# Side-chain chemistry at the interface of a minibinder and an endolysin

The site on this endolysin posed a problem of mixed chemistry. Acidic side chains lay in one part of it and lysines and arginines in another, with aromatic residues, a methionine and glycine-rich loops among them. A binder had to accommodate both signs of charge while fitting against nonpolar groups and exposed backbone.

The target sequence was: MSKTTSNAGLNLIKGFEGKRLNAYDDGVGVWTIGFGTIKYPNGVRVKKGDTCTEQQAETYLKNDLTKFEVAINKLVKVPLTQNQFDALASFTYNLGETNLANSTLLKKLNKSDYQGAADQFLVWNKAGGKVMKGLVRRREAERALFLKK

The starting minibinder, 63 residues long, was: MIIKRIRIGRHWYIVIAYLDEDGKPRAYLKDVNEDEFVDVSDNVVVDEDGLLYLKDENSYIKL

Predicted structure:
Amino acid sequence: MSKTTSNAGLNLIKGFEGKRLNAYDDGVGVWTIGFGTIKYPNGVRVKKGDTCTEQQAETYLKNDLTKFEVAINKLVKVPLTQNQFDALASFTYNLGETNLANSTLLKKLNKSDYQGAADQFLVWNKAGGKVMKGLVRRREAERALFLKK
Amino acid sequence: MIIKRIRIGRHWYIVIAYLDEDGKPRAYLKDVNEDEFVDVSDNVVVDEDGLLYLKDENSYIKL
């Protein structure tokens, strides 16, 4: 059964992604708005000077999640609870579908090793080659959601 | 000296980067929601034009 991200997953993503109602440069020349949107649902890229409402930012996030949701539904070959799906959505949104596809997390999950998969969230905690406390906290929150009944 | 905000993955960081007196690259990242800078100097490369890049997983981020 194909799932989509529930409010629990959306709230987790929104909590870590932060919200910006005025477009700004991500530091490397990519204009960003909302909860990390670079391309609107109509395919147009975010540009300097763009603004949005909070409701638009959430609509953009739901749209942005679609390809990651498709990837999760395709790659995971075992049953998932909604909480497990939502945790994977947050993980995959942050790290990309290629990282999920090649992960030990996915290998363990597809062998029905749900606890082992949960623990594999914790290994994804680096930026610039070093452990970052913010990523540690995010992975812990994602693992907790994954394990939540 | 480079001081700017960059996004790595989907998290925001303040980056400080420069070449020290010996010409060695130095760089520090601070998650905007954290109080401390983390030394990432070992993962900075300098190209032939003197531009600094931070290695992050399988990619290079121009600083």
């Amino acid at each position: 059964m194909s799932k989509t991200t529930s409010n629990a997953g959306l709230n987790l993503i929104k909590g870590f992604e932060g919200k910006r109602l005025n477009a700004y440069d991500d530091g490397v020349g990519v204009w960003t708005i909302g909860f990390g949107t670079i391309k609107y649902p109509n395919g147009v890229r975010v540009k300097k000077g763009d603004t949005c409402t909070e409701q638009q930012a959430e609509t953009y996030l739901k749209n942005d999640l679609t390809k990651f949701e498709v990837a999760i539904n395709k790659l995971v070959k075992v049953p998932l609870t909604q909480n497990q799906f939502d945790a994977l959505a947050s993980f995959t949104y942050n790290l990309g579908e290629t990282n999920l596809a090649n992960s030990t997390l996915l290998k363990k999950l597809n062998k029905s090793d749900y606890q082992g998969a949960a623990d594999q969230f914790l290994v994804w905690n680096k930026a610039g080659g070093k452990v970052m406390k913010g990523l540690v906290r995010r992975r812990e929150a994602e693992r907790a959601l994954f394990l939540k009944k | 000296m480079i001081i700017k905000r960059i996004r790595i993955g989907r998290h925001w960081y303040i980056v400080i980067a420069y070449l020290d007196e010996d010409g060695k690259p130095r760089a520090y990242l601070k998650d905007v929601n954290e109080d401390e800078f983390v030394d990432v100097s070992d993962n900075v490369v300098v190209d032939e034009d003197g531009l600094l890049y931070l290695k992050d997983e399988n990619s290079y981020i121009k600083l």

All structures and binding outcomes described here were estimated by computation, and none was measured. Each mutant was made from, and compared with, the parent sequence, meaning the best design up to that point. Mutations always refer to the binder.

## H11D

H11D, in the second strand, was predicted to improve binding. The histidine had rested against target L135 and R138 and hydrogen-bonded to the latter, whereas the aspartate formed a hydrogen bond with target N94. A short carboxylate is a good acceptor for an asparagine amide, which may have outweighed the lost packing. This mutant became the parent sequence.

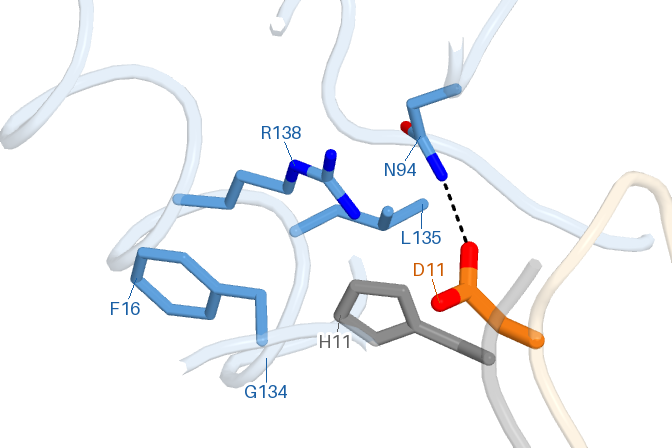
H11D is shown with target F16, N94, G134, L135 and R138, with the old side chain gray, the new one orange and target residues blue. The close-ups each come from a single predicted structure, whose polar contacts are dashed; the text follows the consensus of the predictions, so the two can differ.

## R5A and R10N

Together, R5A in the first strand and R10N in the following loop were predicted to impair binding severely. R10 had hydrogen-bonded to target Y93 and the G36 backbone while packing against Y93 and N94. The shorter asparagine reached only N94, through packing and a backbone hydrogen bond. A5 removed a charge near target R20 and only grazed target D26. The lost reach at position 10 was the likelier cause, although it was not isolated.

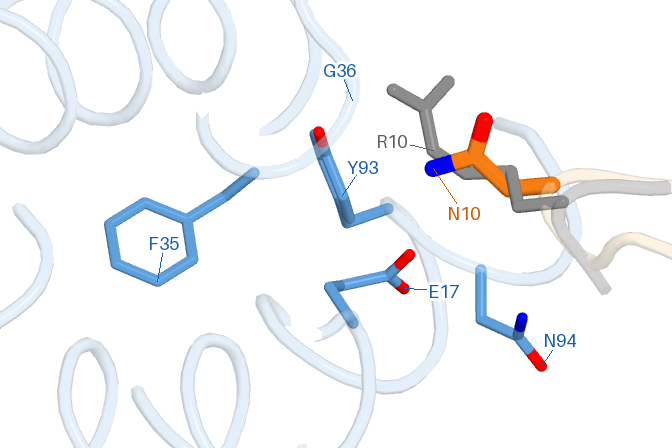
R10N is shown with target E17, F35, G36, Y93 and N94.

## R7K and K55Y

Computed binding stayed about level with R7K in the first strand and K55Y in the fifth. The lysine kept a positive charge but gave up the salt bridge from R7 to target D26, suggesting that this bridge was dispensable here. Position 55 merely brushed target G128 and G129 with either side chain. The parent sequence was retained.

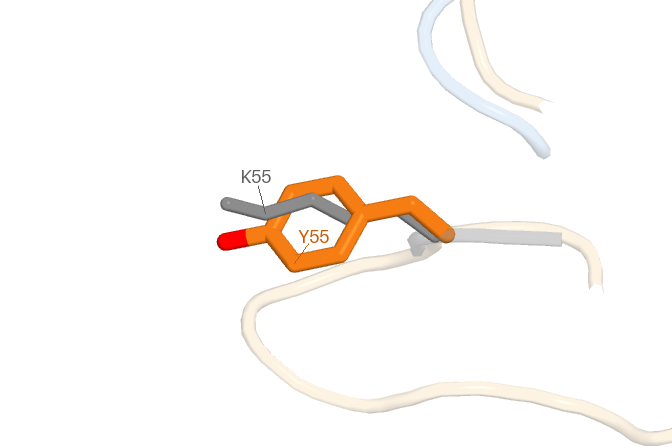
K55Y is shown, with no target residue close enough to be drawn.

## D11Q

Computed binding went down with D11Q. The glutamine preserved the hydrogen bond to target N94, added one to target R138 and packed against target L135, so the contacts alone did not explain the decline. Aspartate's shorter length or its charge, near the basic R138, may have suited this position better than either glutamine or histidine. D11 was kept.

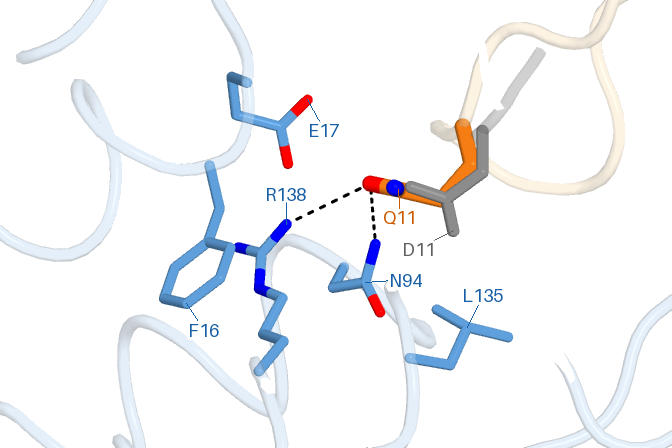
D11Q is shown with target F16, E17, N94, L135 and R138.

## L29T

L29T, in the third strand, was predicted to diminish binding. The leucine had packed against target M132, which the threonine scarcely reached. A smaller, more polar side chain probably left the methionine less well covered, and L29 remained in the parent sequence.

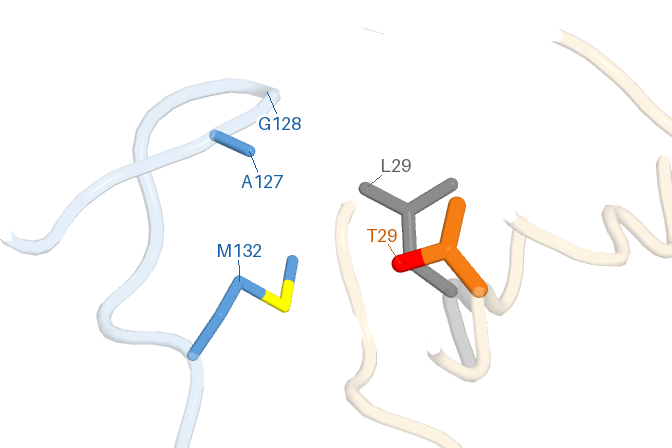
L29T is shown with target A127, G128 and M132.

## R10Y and V40D

The loop mutations R10Y and V40D were predicted to impair binding greatly. The mutant could not be placed on the target with confidence, so its contacts were unknown. A rigid tyrosine may have failed to reproduce the hydrogen bonds from R10 to target G36 and Y93, and aspartate put a charge where V40 had packed against target K130. Either could have been responsible.

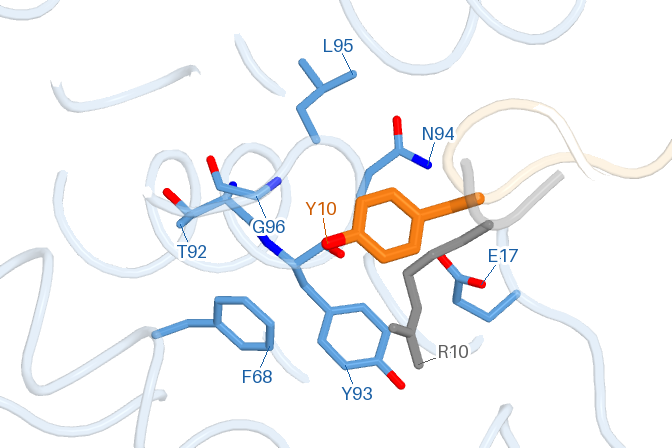
R10Y, laid onto the earlier design's pose, is shown with target E17, F68, T92, Y93, N94, L95 and G96.

## Y13F and E36R

With Y13F in the second strand and E36R in a loop, computed binding fell sharply. F13 packed against target A127 and M132 as the tyrosine had. R36, however, lost the glutamate's salt bridge to target K133 and found no lasting partner. Binder D42 also lost its bridge to target K130, although new ones linked binder R7 to target E17 and binder D11 to target R138. Charge reversal beside a basic stretch of the target seemed the more plausible cause.

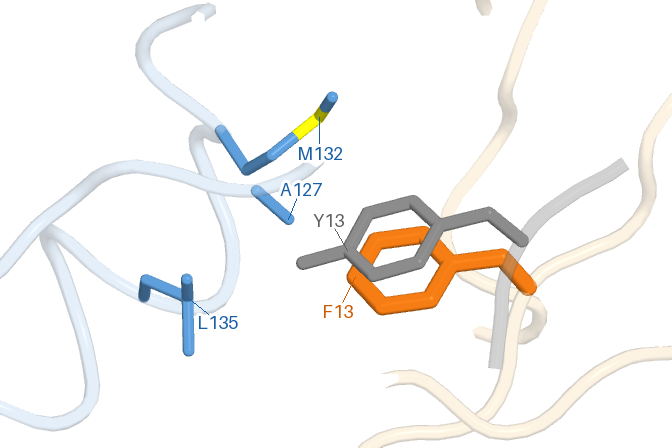
Y13F is shown with target A127, M132 and L135.

## E34A and V38T

Two loop mutations, E34A and V38T, were predicted to diminish binding substantially. Alanine abolished the salt bridge from E34 to target R137. Threonine, similar in shape to valine, still packed against target K130 and M132, but brought a hydroxyl into a largely nonpolar contact. The missing bridge was the clearer loss, though both mutations may have contributed.

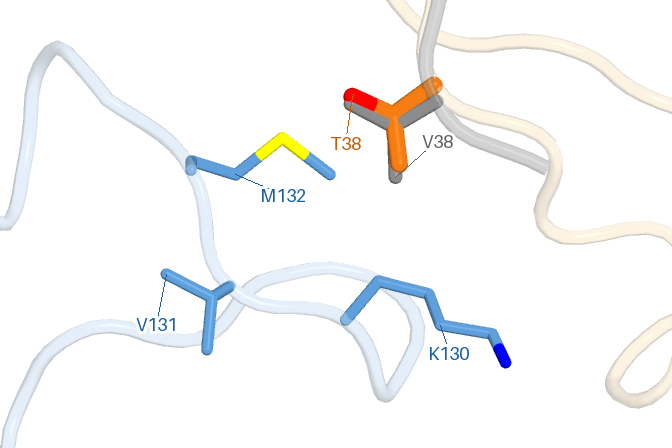
V38T is shown with target K130, V131 and M132.

## R7N and N43D

Computed binding went far down when R7N was paired with the loop mutation N43D. N7 lost the salt bridge to target D26, but so had K7 without evident cost, so any penalty here more likely reflected lost charge or length. D43 still packed against target G128 and gained a bridge to target K130, yet lost the asparagine's hydrogen bond to the G128 backbone. A carboxylate cannot replace an amide as a donor, which may also have mattered.

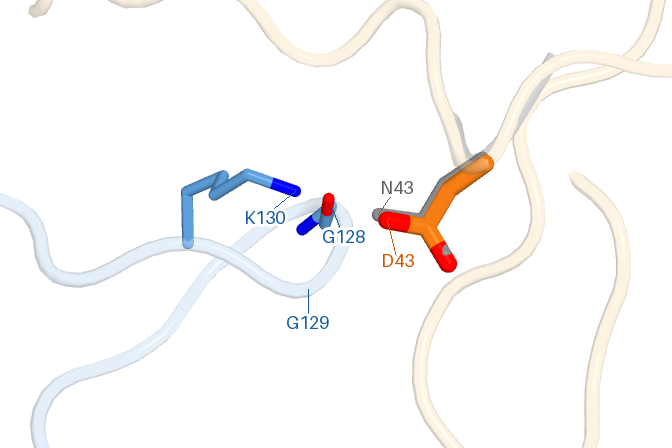
N43D is shown with target G128, G129 and K130.

## D31T

D31T, in the third strand, was predicted to impair binding. The aspartate had made only glancing contact with target G134, and the threonine did likewise with G134 and M132. These contacts offered little explanation, although removing an acid near the target's basic residues may have been unfavorable. The parent sequence still carried H11D alone.

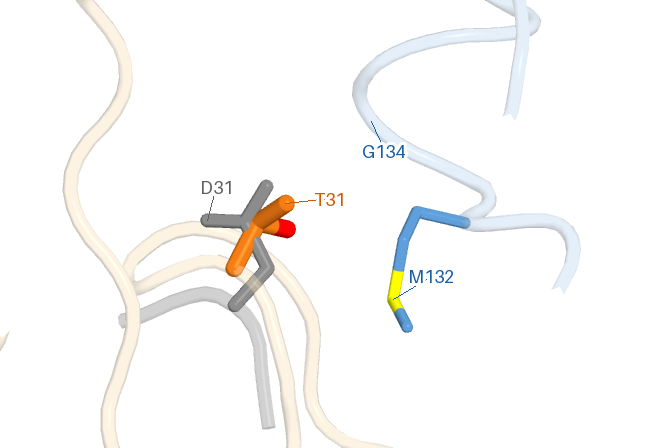
D31T is shown with target M132 and G134.

## D39E

The loop mutation D39E left computed binding essentially unchanged. Both acids lay at the fringe of target K130. Binder D42 lost its salt bridge to that lysine and binder E36 its packing against target K133, which suggested that neither contact was indispensable. The mutation was not adopted.

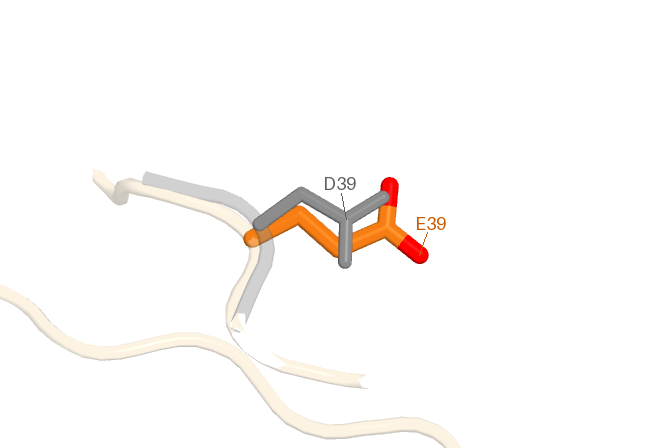
D39E is shown, with no target residue near enough to be drawn.

## W12R and E57R

W12R in the second strand, combined with E57R in a loop, was predicted to boost binding. The tryptophan had packed against target Y24, D26 and G27, while the arginine retained only Y24. E57 had lacked a persistent contact, but R57 lay against target W124. Binder R5 also settled against target G27 and was no longer close to target R20. Arginine's flat, charged tip pairs well with aromatic rings, which could have helped at either position, but their contributions were not separated. Both mutations entered the parent sequence.

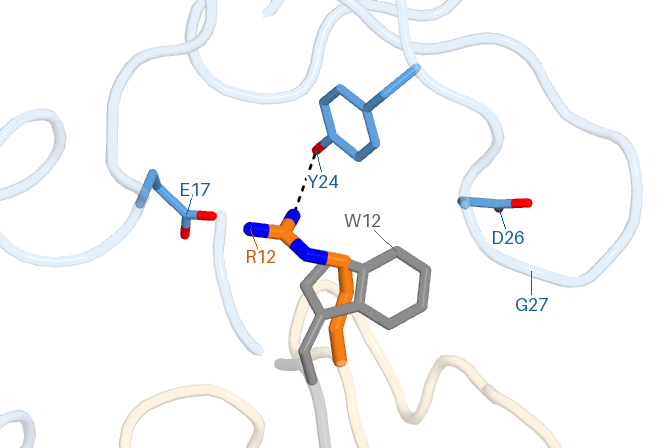
W12R is shown with target E17, Y24, D26 and G27.

## Y18F and F37W

Y18F in the second strand and F37W in a loop were predicted to have little effect on binding. Neither position held a steady contact with the target before or after, probably explaining why these aromatic exchanges were tolerated. They were not carried forward.

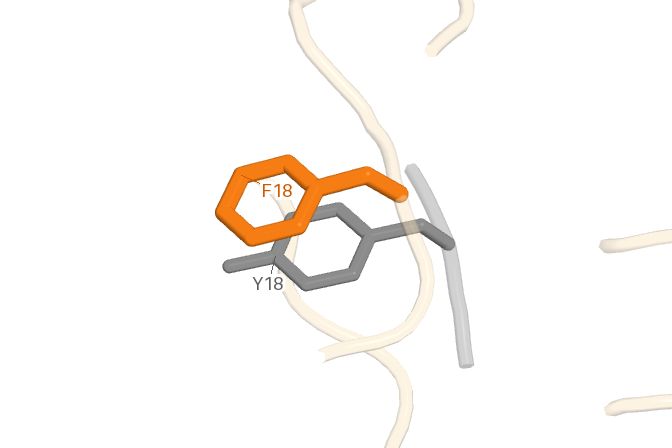
Y18F is shown, with no target residue close enough to appear.

## V46L

No appreciable change in binding was predicted for V46L, in the fourth strand. Neither valine nor the larger leucine engaged the target consistently, and the parent sequence stood.

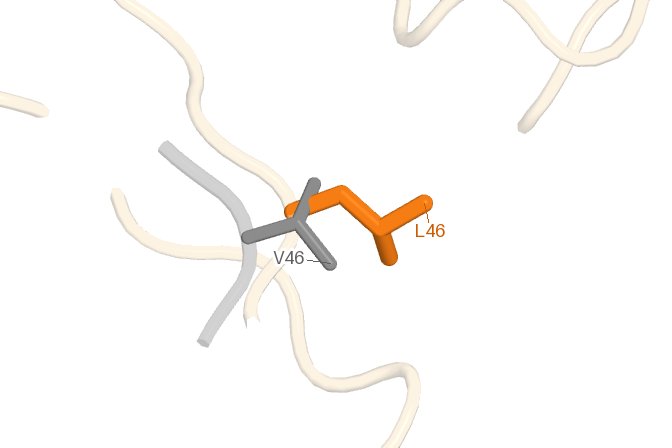
V46L is shown, with no target residue within drawing distance.

## Y13F and D22K

Computed binding held steady when Y13F was combined with the loop mutation D22K. The ring at position 13 still packed against target A127 and M132. Position 22 had no lasting target contact with either charge, which probably made this reversal harmless. Neither mutation was retained.

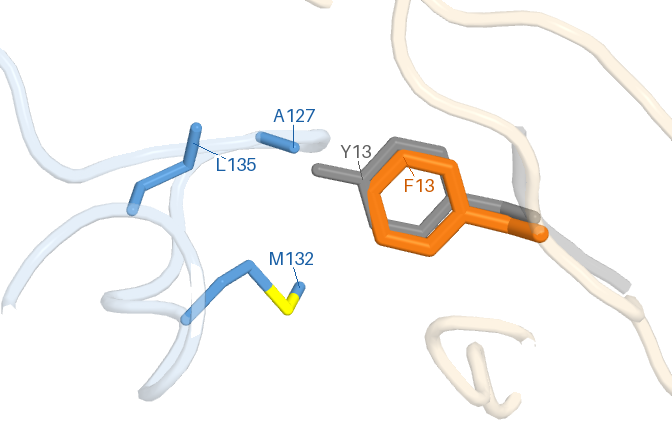
Y13F is shown beside target A127, M132 and L135.

## L52F and Y53W

L52F and Y53W, both in the fifth strand, made little difference to computed binding. The larger side chains, like those they replaced, had no stable contact with the target. Binder R5 lost its packing against target G27 without apparent cost, and the parent sequence was kept.

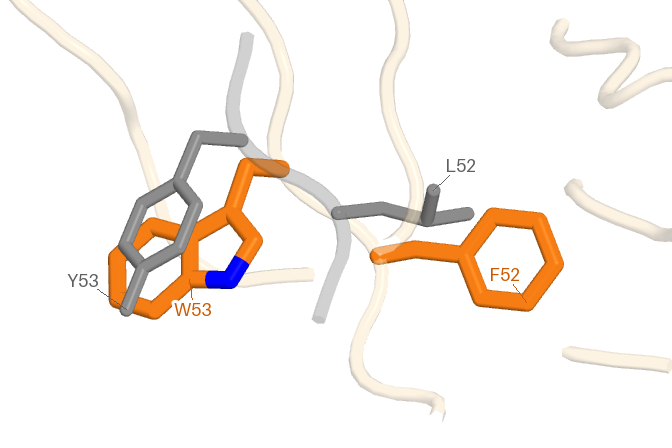
L52F and Y53W are shown, with no target residue close enough to be drawn.

## Y13F

On its own, Y13F was predicted to leave binding about the same and was not adopted. Packing against target A127 and M132 persisted, so the hydroxyl appeared unnecessary. This supported E36R as the source of the earlier large decline, although that mutant had a different parent sequence.

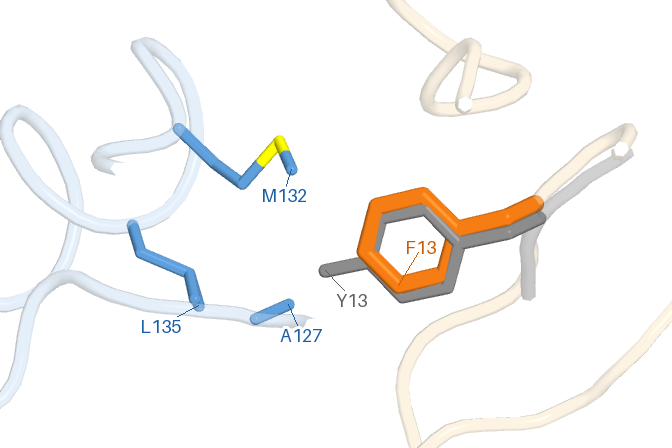
Y13F is shown together with target A127, M132 and L135.

## The resulting design and the preferences of the site

The best design carried H11D, W12R and E57R. It had a confidently modelled interface and was predicted to bind far better than the starting minibinder.

Its sequence was: MIIKRIRIGRDRYIVIAYLDEDGKPRAYLKDVNEDEFVDVSDNVVVDEDGLLYLKDRNSYIKL

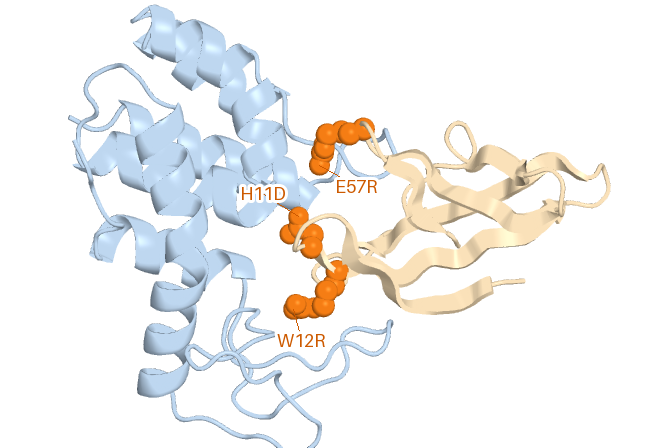
The whole final complex is shown with the target in pale blue, the binder in pale orange and the side chains that differ from the start as orange spheres.

The predictions favored a long hydrogen-bond donor, arginine, at binder position 10, reaching target G36 and Y93, and a short acid at position 11, beside target N94. Arginines at positions 12 and 57, against target Y24 and W124, were favored as a pair. Target M132 was best served by nonpolar cover from leucine at binder position 29, an aromatic ring at 13 and probably valine at 38.

Mostly on the evidence of paired mutations, the predictions also favored acids at binder positions 34 and 36, facing target R137 and K133, a positive side chain at 7, near target D26, and an amide at 43 for the target G128 backbone. Aspartate was preferred to threonine at position 31. The changes to avoid were replacing R10, shrinking L29, lengthening and neutralizing D11, and removing or reversing acids near the target's basic stretch. Adding acids at binder positions 40 and 43 was also suspect, while mutations away from the interface brought no predicted gain.